Designing a nanobody against bleomycin resistance protein

How does a binder grip a surface that mixes acidic side chains with aromatic and greasy ones? Carboxylates are costly to take out of water without a polar partner, while rings favor close packing. A site on the bleomycin resistance protein of Actinomycetes presents both, across several strands and their neighboring loops. Every structure here is computed, and each verdict on binding rests on that model rather than on a measurement.

The target: MAGRLANRPSITPIFPVHDMPAVRDFWTRAGLRVEEYSPEYAFVMFGDAEVLHLDLAPGLEPERNAAACYIHIADPREWHRRWKEQGLPVSDVVVEPWGMVEFSVRDPSGNLIRMGRND

The starting nanobody: QVQLQESGGGLVQAGGSLRLSCAASGSDFSIAYMGWYRQAPGKEREFVATITAIGITYYADSVKGRFTISRDNAKNTVYLQMNSLKPEDTAVYYCAVRYPPPNRYSPLLKYWGQGTQVTVSS

Computed backbone of the complex, before any changes:
């Protein structure tokens, strides 16, 4: 329900992208809907939630991009399996003795997405 | 409302320099991105340079190393220093201001100046 904003912080990452079509394709293959706002700006959606924003940065060099986010999710292995099956360049799943389960992927513009849970 | 006034265009010989200015008024520009686009006759408008609200700069490959974008937030003014000009830089240069939206329901806030002619003679 859109009118239920709690009086507590929430955050939506804004990722710079040098190639908007390529990053839109990446997120579409990731199973999320990409909603274009303008040629320079788009939203990555899960249901009604804006998971992150995409902001066109034409001169960005992907190898020098330091933008990152951590997506907390109940079942990172399920997401890893789905993303790997769709050909996304996901890392191996890392499991630590204290219960952390995580993997990562970079989009075509070099933005780092870490996905995991801390049991 | 938002008004953008470009200045500094003109005729210059190849290898020369020009400095374009764009004064913005009529709104709060503290989170705005400011930039320059150009359009040569018979071509589509193309990106030249942008500077974010916090001073991060991006350039088209064709101008990297020759052009420098900067902004003066106290004057709400964006500048384009153009060095080592080439005949292919000849175009109408447009100032642009845009606001990153807070959500998908926000109205698109992107504004253009009227343009200033830059002509580079060989």
């Amino acid at each position: 329900m859109a009118g239920r904003l709690a009086n507590r912080p929430s955050i939506t990452p804004i990722f710079p992208v040098h190639d908007m079509p390529a990053v839109r394709d990446f997120w579409t293959r990731a199973g999320l809907r990409v909603e274009e706002y303008s040629p320079e700006y788009a939203f990555v959606m899960f249901g009604d939630a804006e998971v992150l924003h995409l902001d066109l940065a034409p001169g960005l060099e992907p190898e020098r991009n330091a933008a990152a986010c951590y997506i907390h999710i109940a079942d990172p292995r399920e997401w890893h399996r789905r993303w790997k099956e769709q050909g996304l360049p996901v890392s191996d799943v890392v499991v630590e003795p204290w219960g952390m389960v995580e993997f990562s992927v970079r989009d075509p513009s070099g933005n780092l997405i870490r996905m995991g849970r801390n049991d | 409302q938002v008004q953008l006034q470009e200045s500094g265009g003109g005729l210059v010989q190849a290898g020369g320099s020009l400095r374009l200015s764009c004064a913005a008024s009529g709104s709060d520009f503290s989170i705005a991105y400011m930039g320059w686009y150009r359009q040569a006759p018979g071509k589509e408008r193309e990106f030249v340079a942008t500077i974010t609200a916090i001073g991060i700069t991006y350039y088209a490959d064709s101008v990297k190393g020759r052009f420098t974008i900067s902004r003066d937030n106290a004057k709400n003014t964006v500048y384009l220093q153009m060095n080592s000009l080439k005949p292919e830089d000849t175009a109408v240069y447009y100032c642009a201001v845009r606001y990153p939206p807070p959500n998908r329901y926000s109205p698109l806030l992107k504004y253009w100046g009227q343009g200033t002619q830059v002509t580079v003679s060989s």

Residues are numbered sequentially along each chain, without an antibody numbering scheme. Each mutation is made in the nanobody and judged against the working design, the best one so far.

What does R98Y do in CDR3, where the arginine forms a salt bridge with the target's D55? The design is expected to be a much weaker binder, and it has no reliable pose. Tyrosine is long and polar but neutral, so the missing charge is the likely cause.

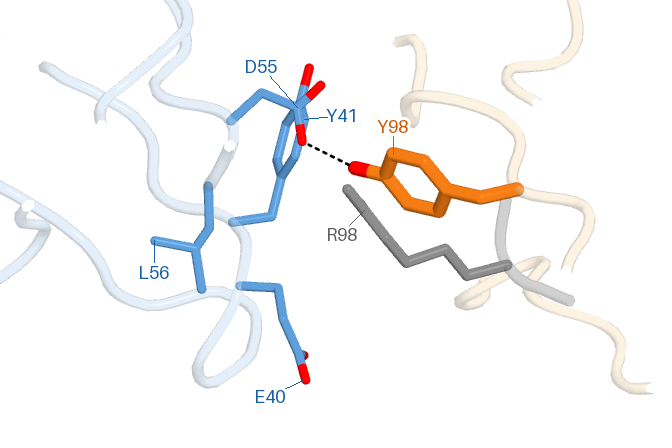
R98Y beside the target's E40, Y41, D55 and L56, with the old side chain gray, the new one orange and target residues blue. Dashes in these pictures mark polar contacts in a single prediction; the text counts only contacts that most of the models share.

And Y33S in CDR1, whose tyrosine hydrogen-bonds to the same D55 and rests against it? This scores below the working design, with its placement uncertain. Serine keeps a hydroxyl but probably cannot reach as far.

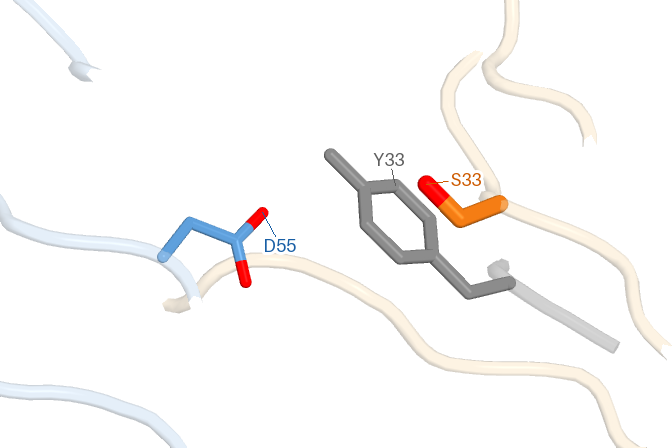
Y33S and the target's D55.

How does R98A fare, putting a methyl group in place of the salt bridge to D55? It scores far below the working design and again yields no dependable pose. A small residue does no better than a large neutral one, which points to the charge.

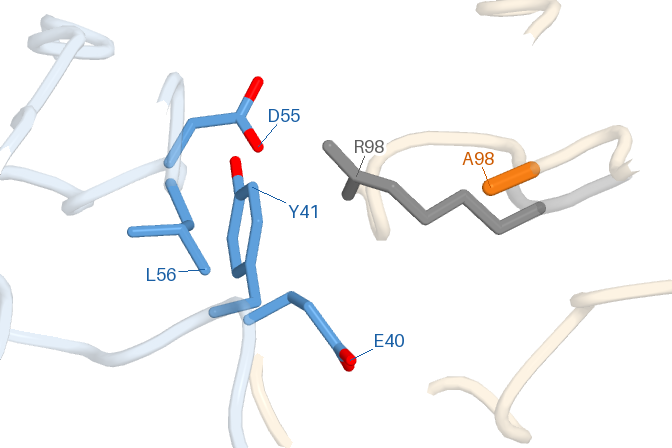
R98A with the target's E40, Y41, D55 and L56.

What about L108P, at a CDR3 leucine that lies against the target's Y37 and makes a backbone hydrogen bond to it? A weaker binder is expected. Proline still touches Y37, but the bond is gone, perhaps because its ring removes the backbone NH and constrains the loop.

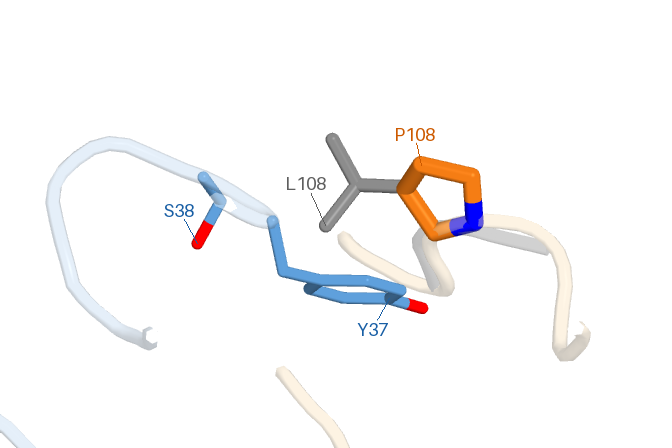
L108P near the target's Y37 and S38.

What follows from Y33R, which replaces the tyrosine that bonds to and leans on D55? The design is expected to be a much stronger binder and becomes the working design. The arginine forms salt bridges with the target's E40 and D55 and hydrogen-bonds to its L56 backbone, so length and positive charge seem to suit this acidic patch. Packing changes too: the nanobody's I56 gains the target's G59 and L60, while its F47, Y58 and L108 lose their packing on P58, A57 and Y37, respectively.

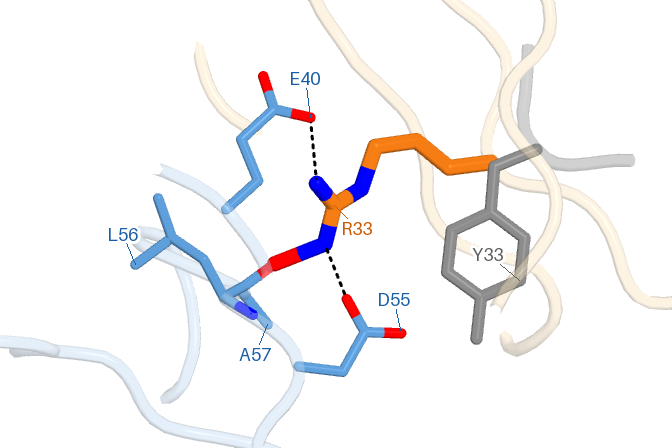
Y33R among the target's E40, D55, L56 and A57.

What does Y58I do in CDR2, where the tyrosine now covers the target's P58 and G59? It scores below the working design. Isoleucine touches A57 and P58 but misses G59, and a branched chain may cover this loop less well than a flat ring.

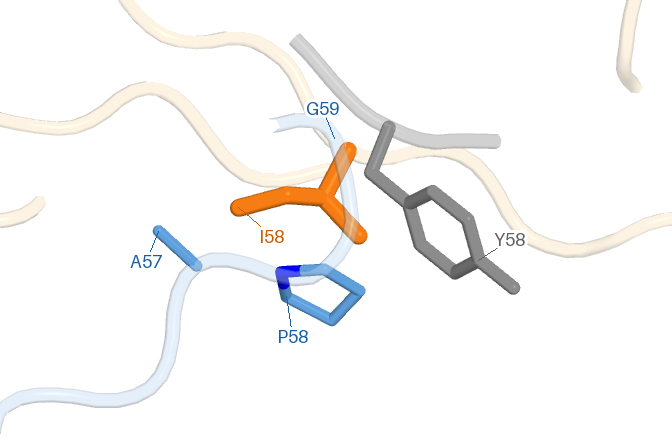
Y58I with the target's A57, P58 and G59.

How about L108N, where leucine still makes its backbone hydrogen bond to Y37? The expected result is a weaker binder. Asparagine only grazes Y37 and, like proline, loses the bond, suggesting that leucine helps hold this backbone in place.

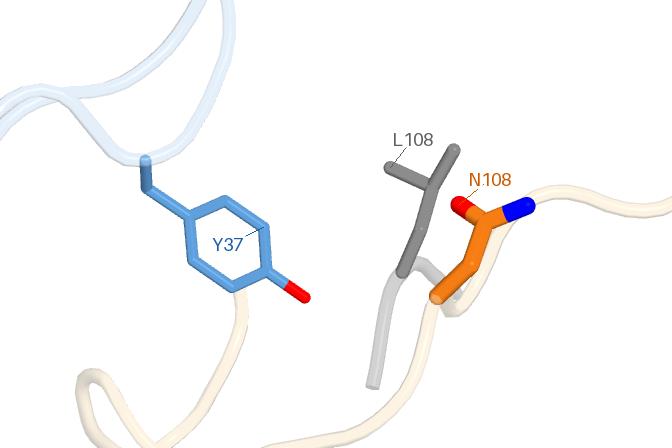
L108N and the target's Y37.

What happens with R104L in CDR3? The arginine lies across the target's F43, M45 and E50 and makes a backbone hydrogen bond to E50, though it sits near the like charge of the target's R33. The mutant scores far below the working design. Leucine touches only E35 and F43. Elsewhere, the nanobody's R33 loses its bridge to E40 and its I56 leaves the target loop, as F47 and Y58 pick up contacts there. Leucine probably lacks the reach and polarity this spot needs.

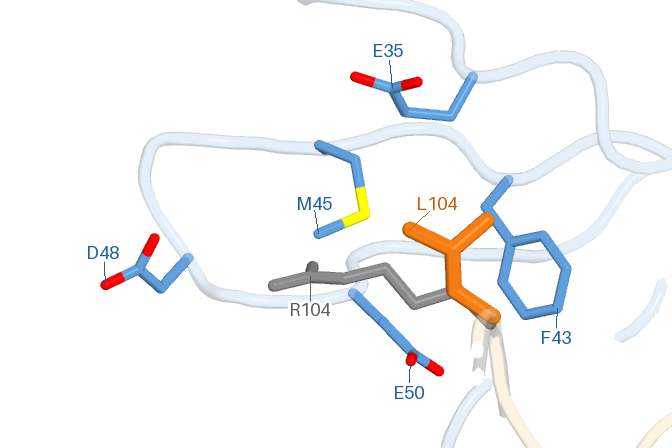
R104L with the target's E35, F43, M45, D48 and E50.

And R104E, which reverses the charge of that arginine on F43, M45 and E50? It is expected to be a much weaker binder, with no trustworthy pose. Glutamate could pair with the target's R33, but the nearby acids E35, D48 and E50 likely repel it.

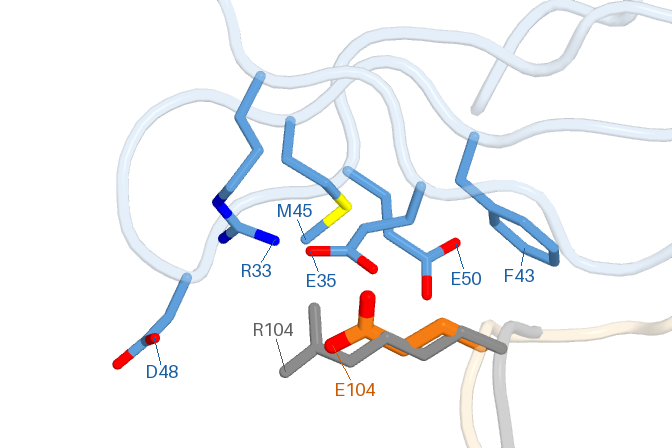
R104E with the target's R33, E35, F43, M45, D48 and E50.

Where does R104N land, with a neutral amide replacing the same arginine? It lands far below the working design, and its pose is unresolved. Polarity alone, without length or positive charge, appears insufficient.

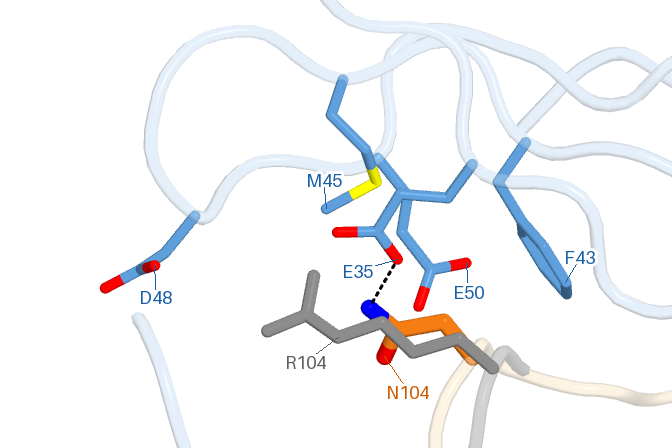
R104N with the target's E35, F43, M45, D48 and E50.

What comes of Y58W, at the tyrosine covering the target's P58 and G59? This design scores above the working design and takes its place. Tryptophan spans A57, P58 and G59, plausibly because its broader ring fits the small residues of this loop. The nanobody's R104 also no longer sits close to the target's R33.

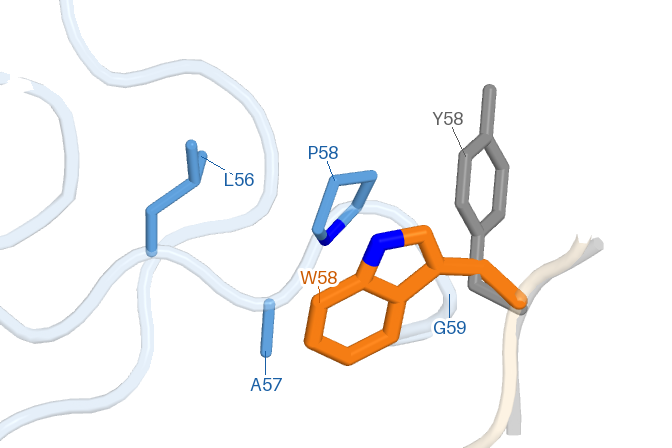
Y58W beside the target's L56, A57, P58 and G59.

Does it matter if I56L rearranges the CDR2 side chain resting on the target's G59 and L60? It does, and a weaker binder is expected. Leucine keeps L60 but loses G59, so the position of the branch seems to count.

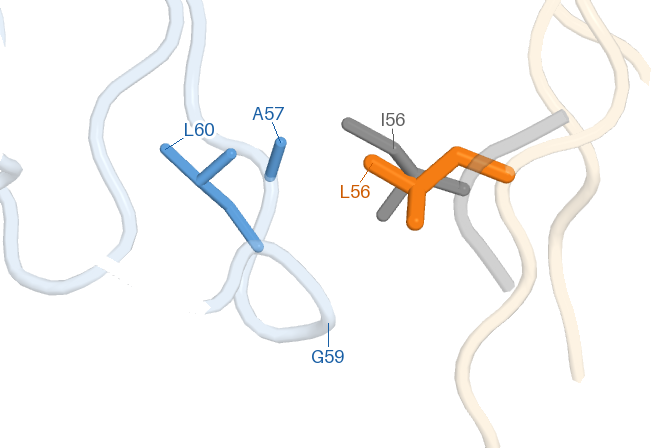
I56L near the target's A57, G59 and L60.

What of R104F? By now the arginine forms salt bridges with the target's E35 and D48 and hydrogen-bonds to the D48 backbone, alongside its earlier F43, M45 and E50 contacts. The design scores below the working design. Phenylalanine keeps the backbone bond to E50 and meets E35, E36, Y37 and F43, while the nanobody's P101 gains F43. That packing may soften the loss, but it apparently cannot replace the salt bridges.

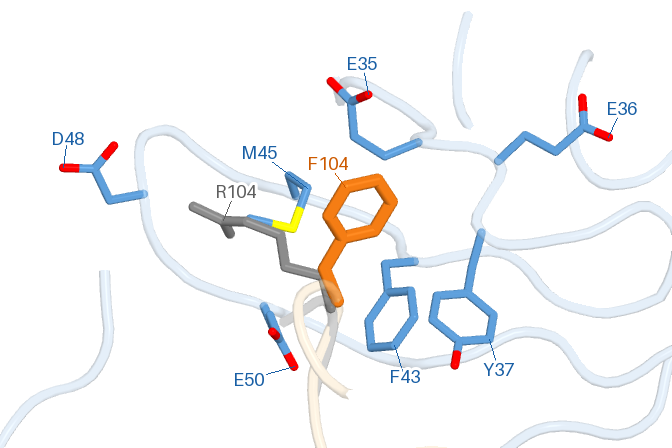
R104F with the target's E35, E36, Y37, F43, M45, D48 and E50.

How does P101W fare, at a CDR3 proline nestled against the target's Y37 and Y41? It is expected to be a much weaker binder. Tryptophan hardly reaches Y41 and the nanobody shifts, costing P100 its Y41 contact and R104 its hydrogen bonds to D48 and E50. The ring may be too bulky, or the loop may need proline's stiffness.

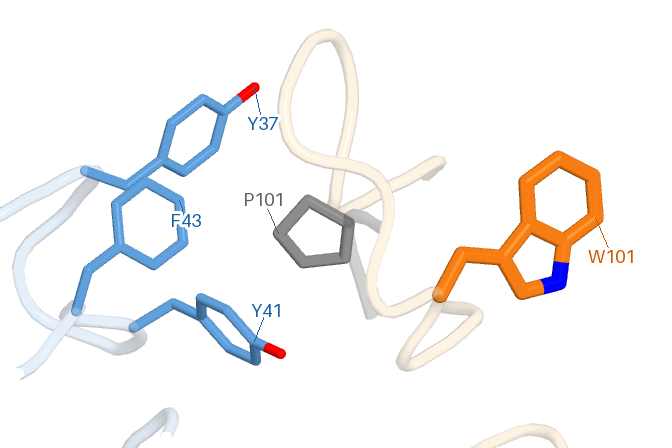
P101W with the target's Y37, Y41 and F43.

And P100Q, at the neighboring proline that touches Y41? This scores above the working design and is carried forward. Glutamine keeps Y41, reaches the target's I14 and hydrogen-bonds to D55. The gain probably comes from pairing a longer stem with a polar tip.

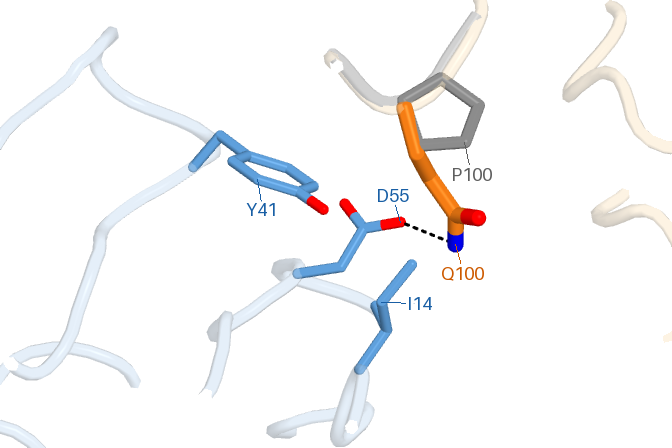
P100Q with the target's I14, Y41 and D55.

With Q100 in place, what does P101W do where proline still meets Y37 and Y41? It scores far below the working design and has no credible pose. The problem seems to lie at position 101 itself, whichever of the two neighbors is present.

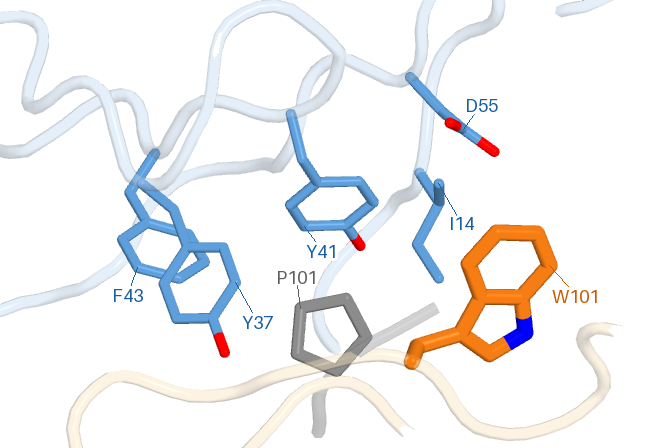
P101W near the target's I14, Y37, Y41, F43 and D55.

The best design overall carries Y33R, Y58W and P100Q. It is expected to be a much stronger binder than the start, and its interface is predicted with confidence.

Its sequence: QVQLQESGGGLVQAGGSLRLSCAASGSDFSIARMGWYRQAPGKEREFVATITAIGITWYADSVKGRFTISRDNAKNTVYLQMNSLKPEDTAVYYCAVRYQPPNRYSPLLKYWGQGTQVTVSS

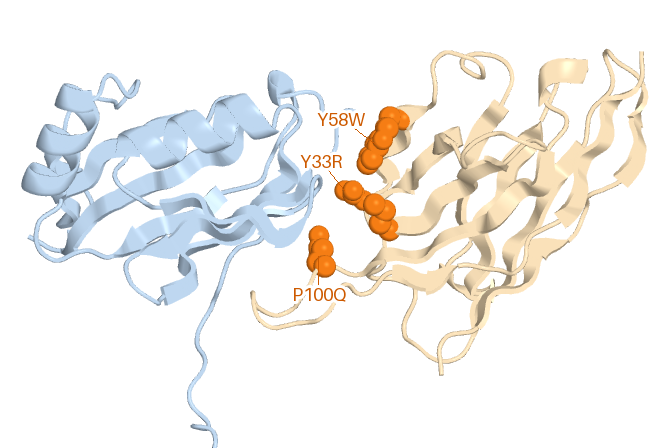
The final complex, with the target pale blue, the nanobody pale orange and side chains that differ from the start as orange spheres.

So what does this target want? The predictions favor long, positive side chains at its acids. The nanobody's R33 and R98 both pair with the target's D55, and Q100 adds a hydrogen bond there. In the final model, R104 bridges to E35 and E50 while lying across F43 and M45. The target loop from A57 to L60 favors a broad aromatic at nanobody position 58 and isoleucine at 56. Its Y37 and Y41 favor a compact proline at 101, with backbone hydrogen bonds to Y37 from the nanobody's S106, P107 and L108.

The models argue against neutral replacements at 98 or 104, an acid at 104, a short residue at 33, isoleucine at 58, leucine at 56, tryptophan at 101, and proline or asparagine at 108.